Engineer: The starting design is a nanobody against NADH dehydrogenase [ubiquinone] 1 alpha subcomplex subunit 2 from Hymenolepididae. How does it sit?

Target: MSSLPRLSGVKELRFLFSPVNASSAGLREFISKNYGGLKNINPNVQFMIREANNSPARIYARYAFGKEHMVSADGCSSTDILKKFYELNSV

Starting nanobody: QVQLVESGGGLVQAEGSLRLSCLVSGDVPRLILMGWYRQAPGKQREFVARIFDDDDIKYADSVRGRFTISKDNSKKTLYLQMGSLQPEDTAVYYCRLQNPFLYWGQGTQVTVSS

Analyst: All structures and binding outcomes here come from prediction, not measurement. Numbering is sequential along each chain. The binder's Ile32, Leu33, Phe52 and Gln98 gather around Tyr86 on a target helix. Binder Asp54 and Asp56 form salt bridges with target Lys83, and binder Arg50 with target Glu87. CDR3 also reaches the target's N-terminal loop. The best design so far serves as the template for each step.

Engineer: Is aspartate 54 to tyrosine, in CDR2, a predicted improvement or regression?

Analyst: A large regression, with no reliable pose. Tyrosine is bulky and neutral, so it cannot replace the salt bridge to target Lys83.

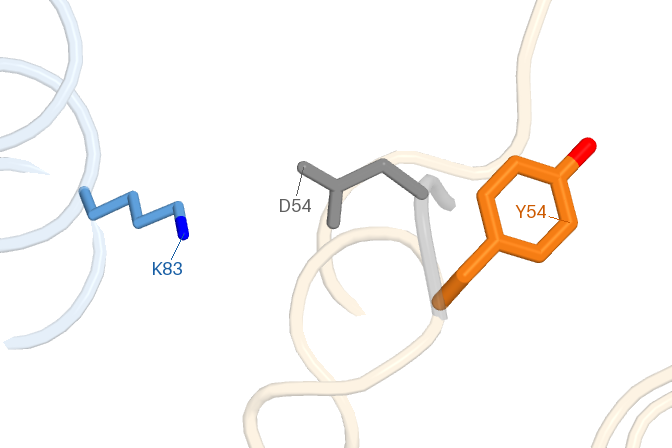
Aspartate 54 to tyrosine near Lys83, with the old side chain gray, the new one orange and target residues blue. In every panel, a dashed line is a polar contact in that particular model; the text follows the consensus of the predictions, so the two can differ.

Engineer: Do leucine 33 to tryptophan, arginine 50 to glutamate and aspartate 56 to lysine together outperform the template?

Analyst: No, predicted binding is far worse and the placement uncertain. Two salt bridges become potential repulsions with target Glu87 and Lys83, and tryptophan may crowd Tyr86. Their effects cannot be separated.

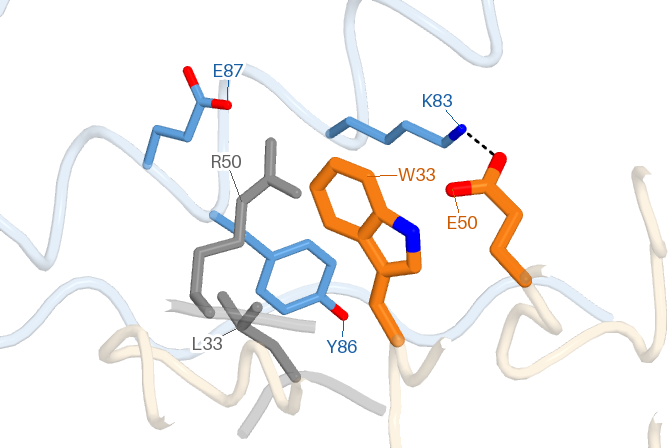
Leucine 33 to tryptophan and arginine 50 to glutamate, with target Lys83, Tyr86 and Glu87.

Engineer: Should aspartate 54 to glutamine count as a gain of binding?

Analyst: No, it is a heavy predicted loss, without a dependable pose. Both neutral replacements fare badly, suggesting that target Lys83 needs a negative charge here.

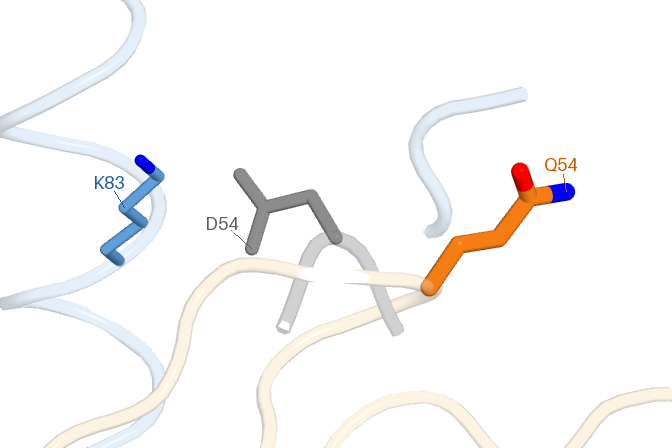
Aspartate 54 to glutamine beside target Lys83.

Engineer: How does a CDR3 with glutamine 98 to threonine, proline 100 to glycine and leucine 102 to valine stack up?

Analyst: Far behind in the prediction, with no trustworthy placement. Binder Gln98 lies against target Tyr86 and Asn89, Pro100 against Pro5 and Ile41, and Leu102 grazes Ser8. Shrinking all three may strip packing and loosen the loop.

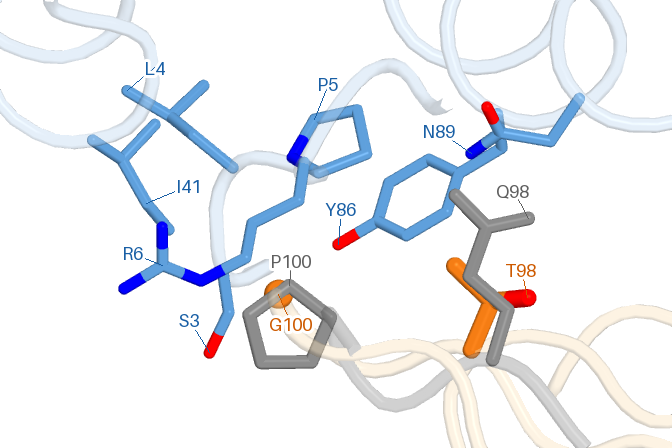
Proline 100 to glycine and glutamine 98 to threonine, near target Pro5, Ile41, Tyr86 and Asn89.

Engineer: Say we make phenylalanine 52 to histidine in CDR2. Gain or loss?

Analyst: A large predicted loss, leaving the pose unresolved. Phenylalanine rests on target Met1, Lys83, Tyr86 and Glu87, and a smaller, polar ring probably covers that surface poorly.

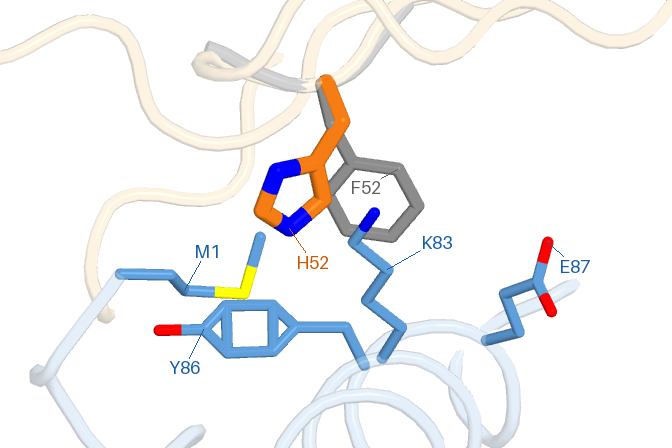
Phenylalanine 52 to histidine, overlaid on the earlier design's pose, with target Met1, Lys83, Tyr86 and Glu87.

Engineer: Would proline 100 to glutamine give a stronger or weaker binder?

Analyst: Stronger, as modelled, and it becomes the template. The residue trades packing on target Pro5 for a backbone-to-backbone hydrogen bond with Arg6, while still touching Ile41. Binder Gln98 also gains a bond to the Tyr86 backbone. Removing proline's ring may let the main chains pair.

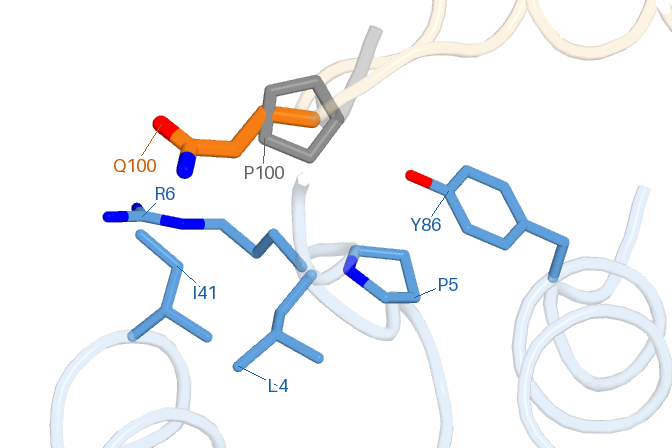
Proline 100 to glutamine, with target Pro5, Arg6, Ile41 and Tyr86.

Engineer: Is glutamine 98 to leucine an improvement or a regression?

Analyst: A severe predicted regression, with no convincing pose. Leucine could pack against target Tyr86 and Asn89, but its side chain cannot hydrogen-bond to the Tyr86 backbone, which may be the problem.

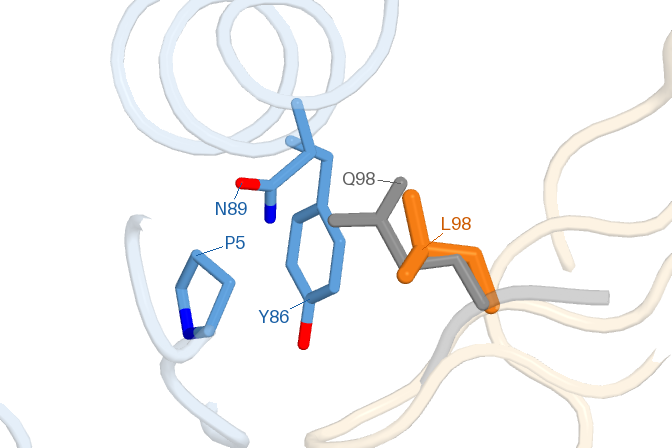
Glutamine 98 to leucine near target Tyr86 and Asn89.

Engineer: Is it fair to say leucine 102 to lysine beats the template?

Analyst: No, it is predicted to underperform. Lysine keeps the packing on target Asn89 and adds a hydrogen bond to Ser8, while binder Arg96 gains one to the Asn89 backbone. These contacts don't explain the decline.

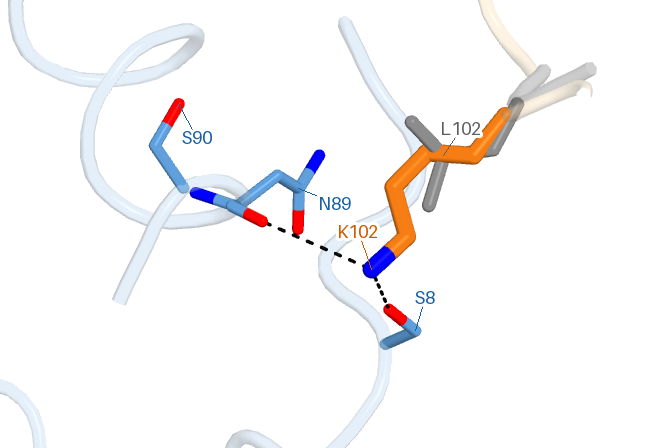
Leucine 102 to lysine, with target Ser8, Asn89 and Ser90.

Engineer: Does phenylalanine 52 to tyrosine gain binding?

Analyst: No, the computed loss is large and the pose uncertain. The mutation adds only a hydroxyl to the ring lying on target Lys83, Tyr86 and Glu87. Taken with histidine, this suggests the spot tolerates polar groups poorly.

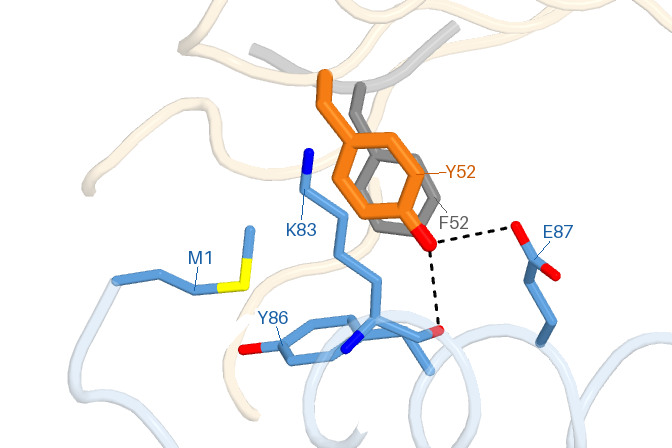
Phenylalanine 52 to tyrosine, with target Met1, Lys83, Tyr86 and Glu87.

Engineer: How does leucine 102 to proline compare with the template?

Analyst: Behind it in predicted binding. The residue loses its hold on target Asn89. Binder Gln98 shifts its hydrogen bond from Tyr86 to Asn89, and Gln100 gains one to the Leu4 backbone, so proline may be reshaping the loop.

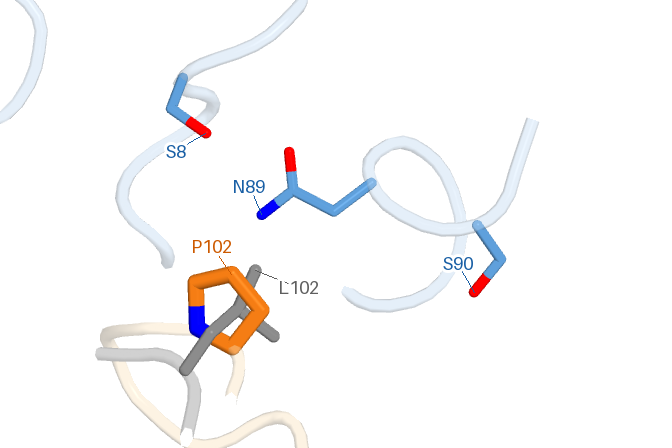
Leucine 102 to proline near target Ser8, Asn89 and Ser90.

Engineer: Suppose we combine asparagine 99 to isoleucine, phenylalanine 101 to glutamate and leucine 102 to glutamine. Gain or loss?

Analyst: A predicted gain, and all three carry forward. Glu101 keeps the packing on target Arg6 and adds a salt bridge. Ile99, like the asparagine, only brushes target Pro5 and Tyr86, Gln102 loosens against Asn89, and binder Gln98 stops packing on Tyr86. The charge pair is a plausible cause, but it isn't isolated.

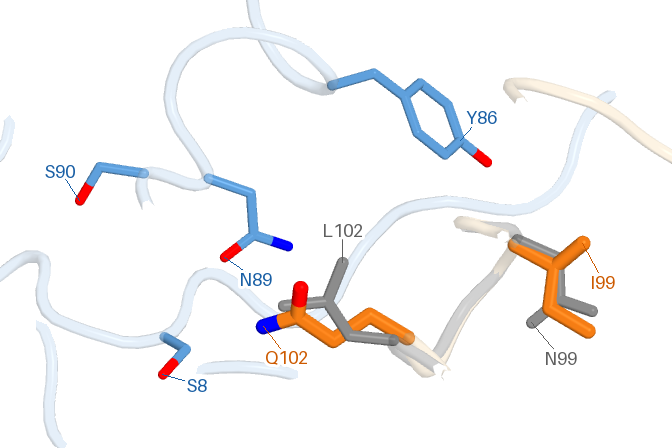
Leucine 102 to glutamine and asparagine 99 to isoleucine, with target Ser8, Tyr86, Asn89 and Ser90.

Engineer: Would arginine 50 to histidine be stronger or weaker?

Analyst: Weaker, by prediction. The salt bridge to target Glu87 becomes simple packing, probably because histidine is shorter and mostly uncharged. Binder Tyr37 gains a hydrogen bond to target Ser90, but it and Trp104 leave Val91.

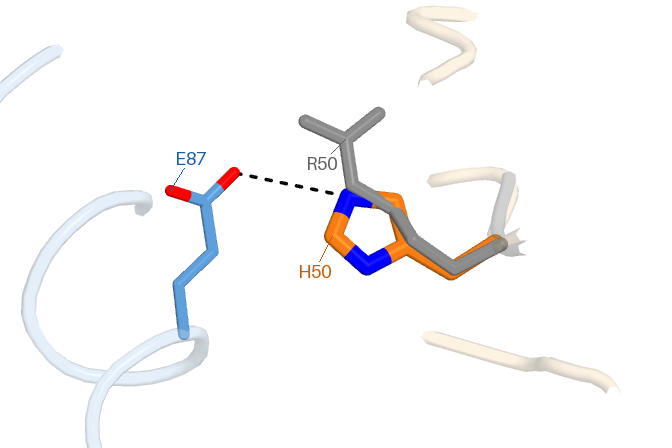
Arginine 50 to histidine beside target Glu87.

Engineer: Take isoleucine 99 to glutamine, glutamine 100 to leucine and glutamate 101 to phenylalanine. Improvement or regression?

Analyst: A predicted regression. Gln99 stays peripheral. Leu100 keeps the backbone bond to target Arg6 but loses Ile41, and Phe101 touches Arg6 without a salt bridge. Binder Arg30 also loses its bond to target Ser2. Any of these could contribute.

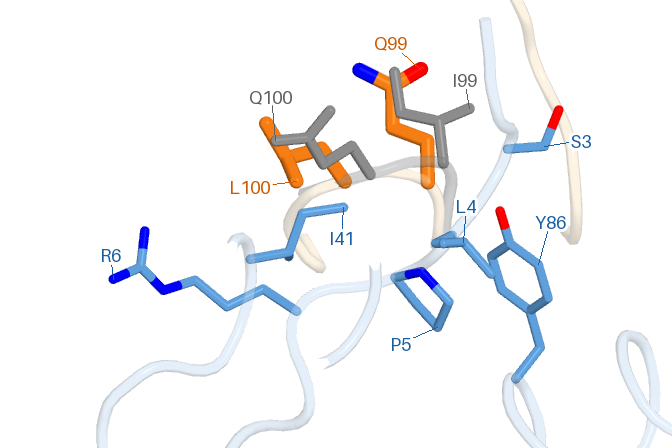
Glutamine 100 to leucine and isoleucine 99 to glutamine, near target Pro5, Arg6, Ile41 and Tyr86.

Engineer: Does aspartate 53 to tryptophan, in CDR2, outperform the template?

Analyst: Yes, it is predicted to bind better and becomes the template. Aspartate has no lasting target contact, whereas tryptophan lies across Thr79, Leu82 and Lys83, probably burying nonpolar helix surface. Binder Gln98 regains packing on target Tyr86 and bonds to Asn89, although the framework lets go of Val91.

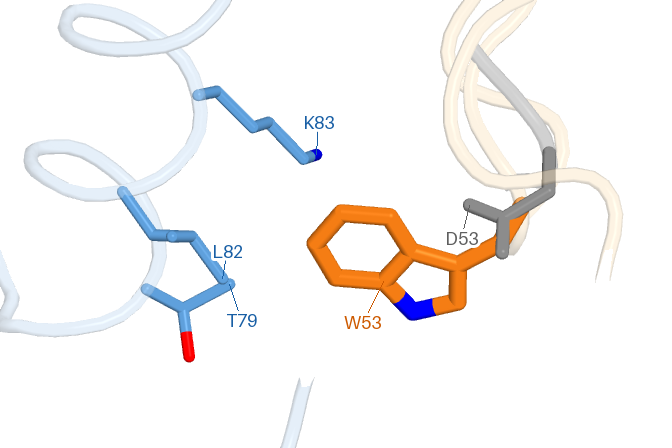
Aspartate 53 to tryptophan, with target Thr79, Leu82 and Lys83.

Engineer: Is arginine 96 to proline, in CDR3, a gain-of-binding mutation?

Analyst: No, predicted binding drops sharply. Arginine hydrogen-bonds to target Ser90 and the Asn89 backbone, and proline holds neither. Extra contacts from binder Gln98 apparently don't compensate.

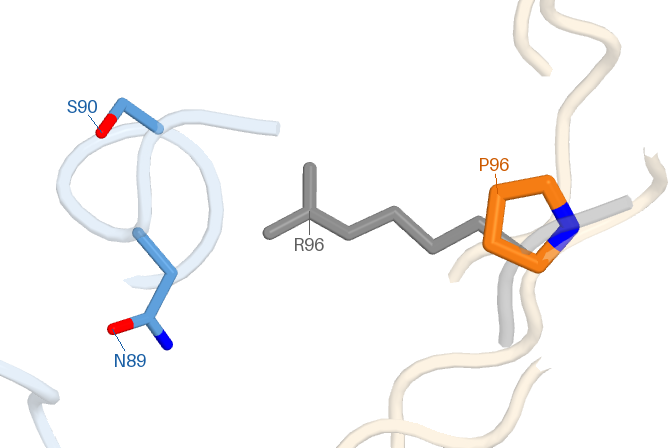
Arginine 96 to proline near target Asn89 and Ser90.

Engineer: Where do isoleucine 32 to phenylalanine, phenylalanine 52 to leucine and aspartate 56 to glutamate together stand?

Analyst: Far behind the template, as modelled. Glu56 preserves the salt bridge to target Lys83, but Phe32 only skims Tyr86, Leu52 loses Tyr86 and Glu87, and binder Trp53 shifts from Thr79 toward Tyr86. Disrupted packing seems likely, though no single mutation can be blamed.

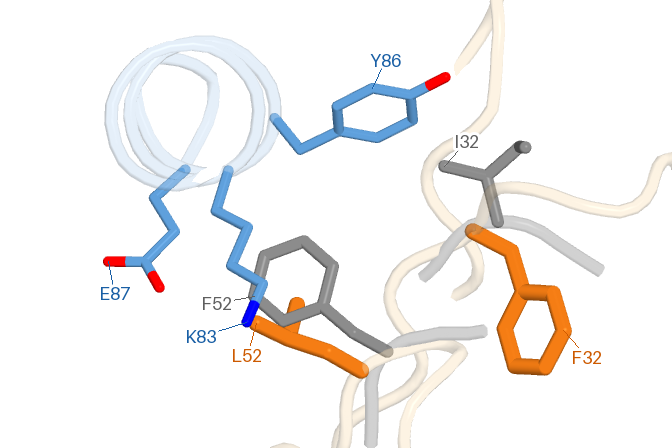
Phenylalanine 52 to leucine and isoleucine 32 to phenylalanine, with target Lys83, Tyr86 and Glu87.

Engineer: Say we make arginine 96 to glycine. Gain or loss?

Analyst: A large predicted loss. The bonds to target Asn89 and Ser90 vanish again. Flexible glycine and rigid proline both suffer, which points to the missing arginine side chain.

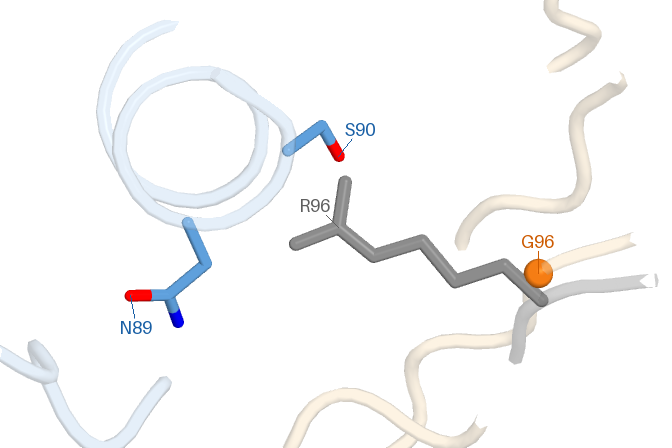
Arginine 96 to glycine near target Asn89 and Ser90.

Engineer: Would isoleucine 99 to arginine be stronger or weaker?

Analyst: Weaker in the model. Both residues only graze target Ser3, Pro5 and Tyr86, so the contacts offer no explanation. Positive charge near target Arg6 might be unfavorable, but that is conjecture.

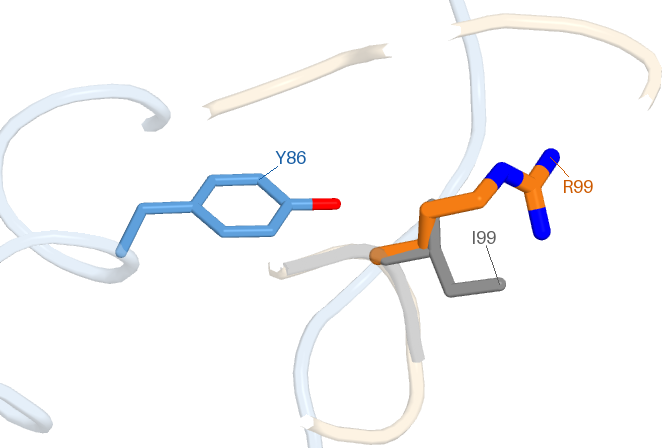
Isoleucine 99 to arginine near target Tyr86.

Engineer: Which design is best overall?

Analyst: The template carrying Trp53, Ile99, Gln100, Glu101 and Gln102. It is predicted to bind far better than the start, with a confidently modelled interface.

Final nanobody: QVQLVESGGGLVQAEGSLRLSCLVSGDVPRLILMGWYRQAPGKQREFVARIFWDDDIKYADSVRGRFTISKDNSKKTLYLQMGSLQPEDTAVYYCRLQIQEQYWGQGTQVTVSS

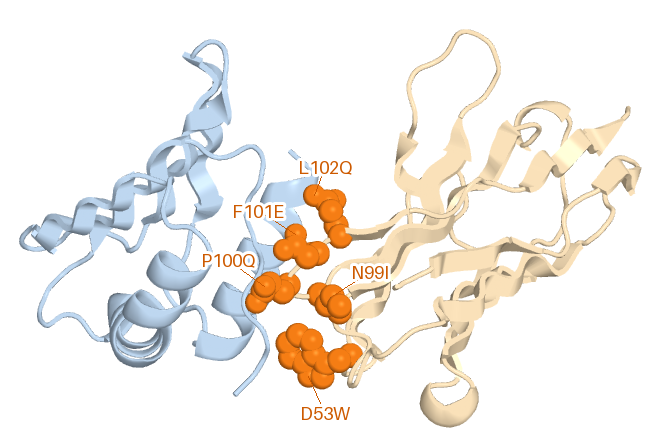
The whole final complex, with the target pale blue, the binder pale orange and side chains that differ from the start as orange spheres.

Engineer: What does this target want from a binder?

Analyst: The predictions favor nonpolar packing on its helix, flanked by matched charges. Binder Ile32, Leu33 and Phe52 cover target Tyr86, while Trp53 extends the patch to Thr79 and Leu82. Acidic residues at binder positions 54 and 56 meet target Lys83, and Arg50 meets Glu87.

In CDR3, they favor Arg96 and Gln98 as hydrogen-bond partners around target Asn89 and Ser90, and Gln100 pairing with the Arg6 backbone. Glu101 complements Arg6, although its benefit is seen only alongside other mutations.

They argue against weakening the salt bridges, polar rings at binder position 52, removing Arg96, leucine at 98, proline at 100 or 102, and positive charge at 99 or 102.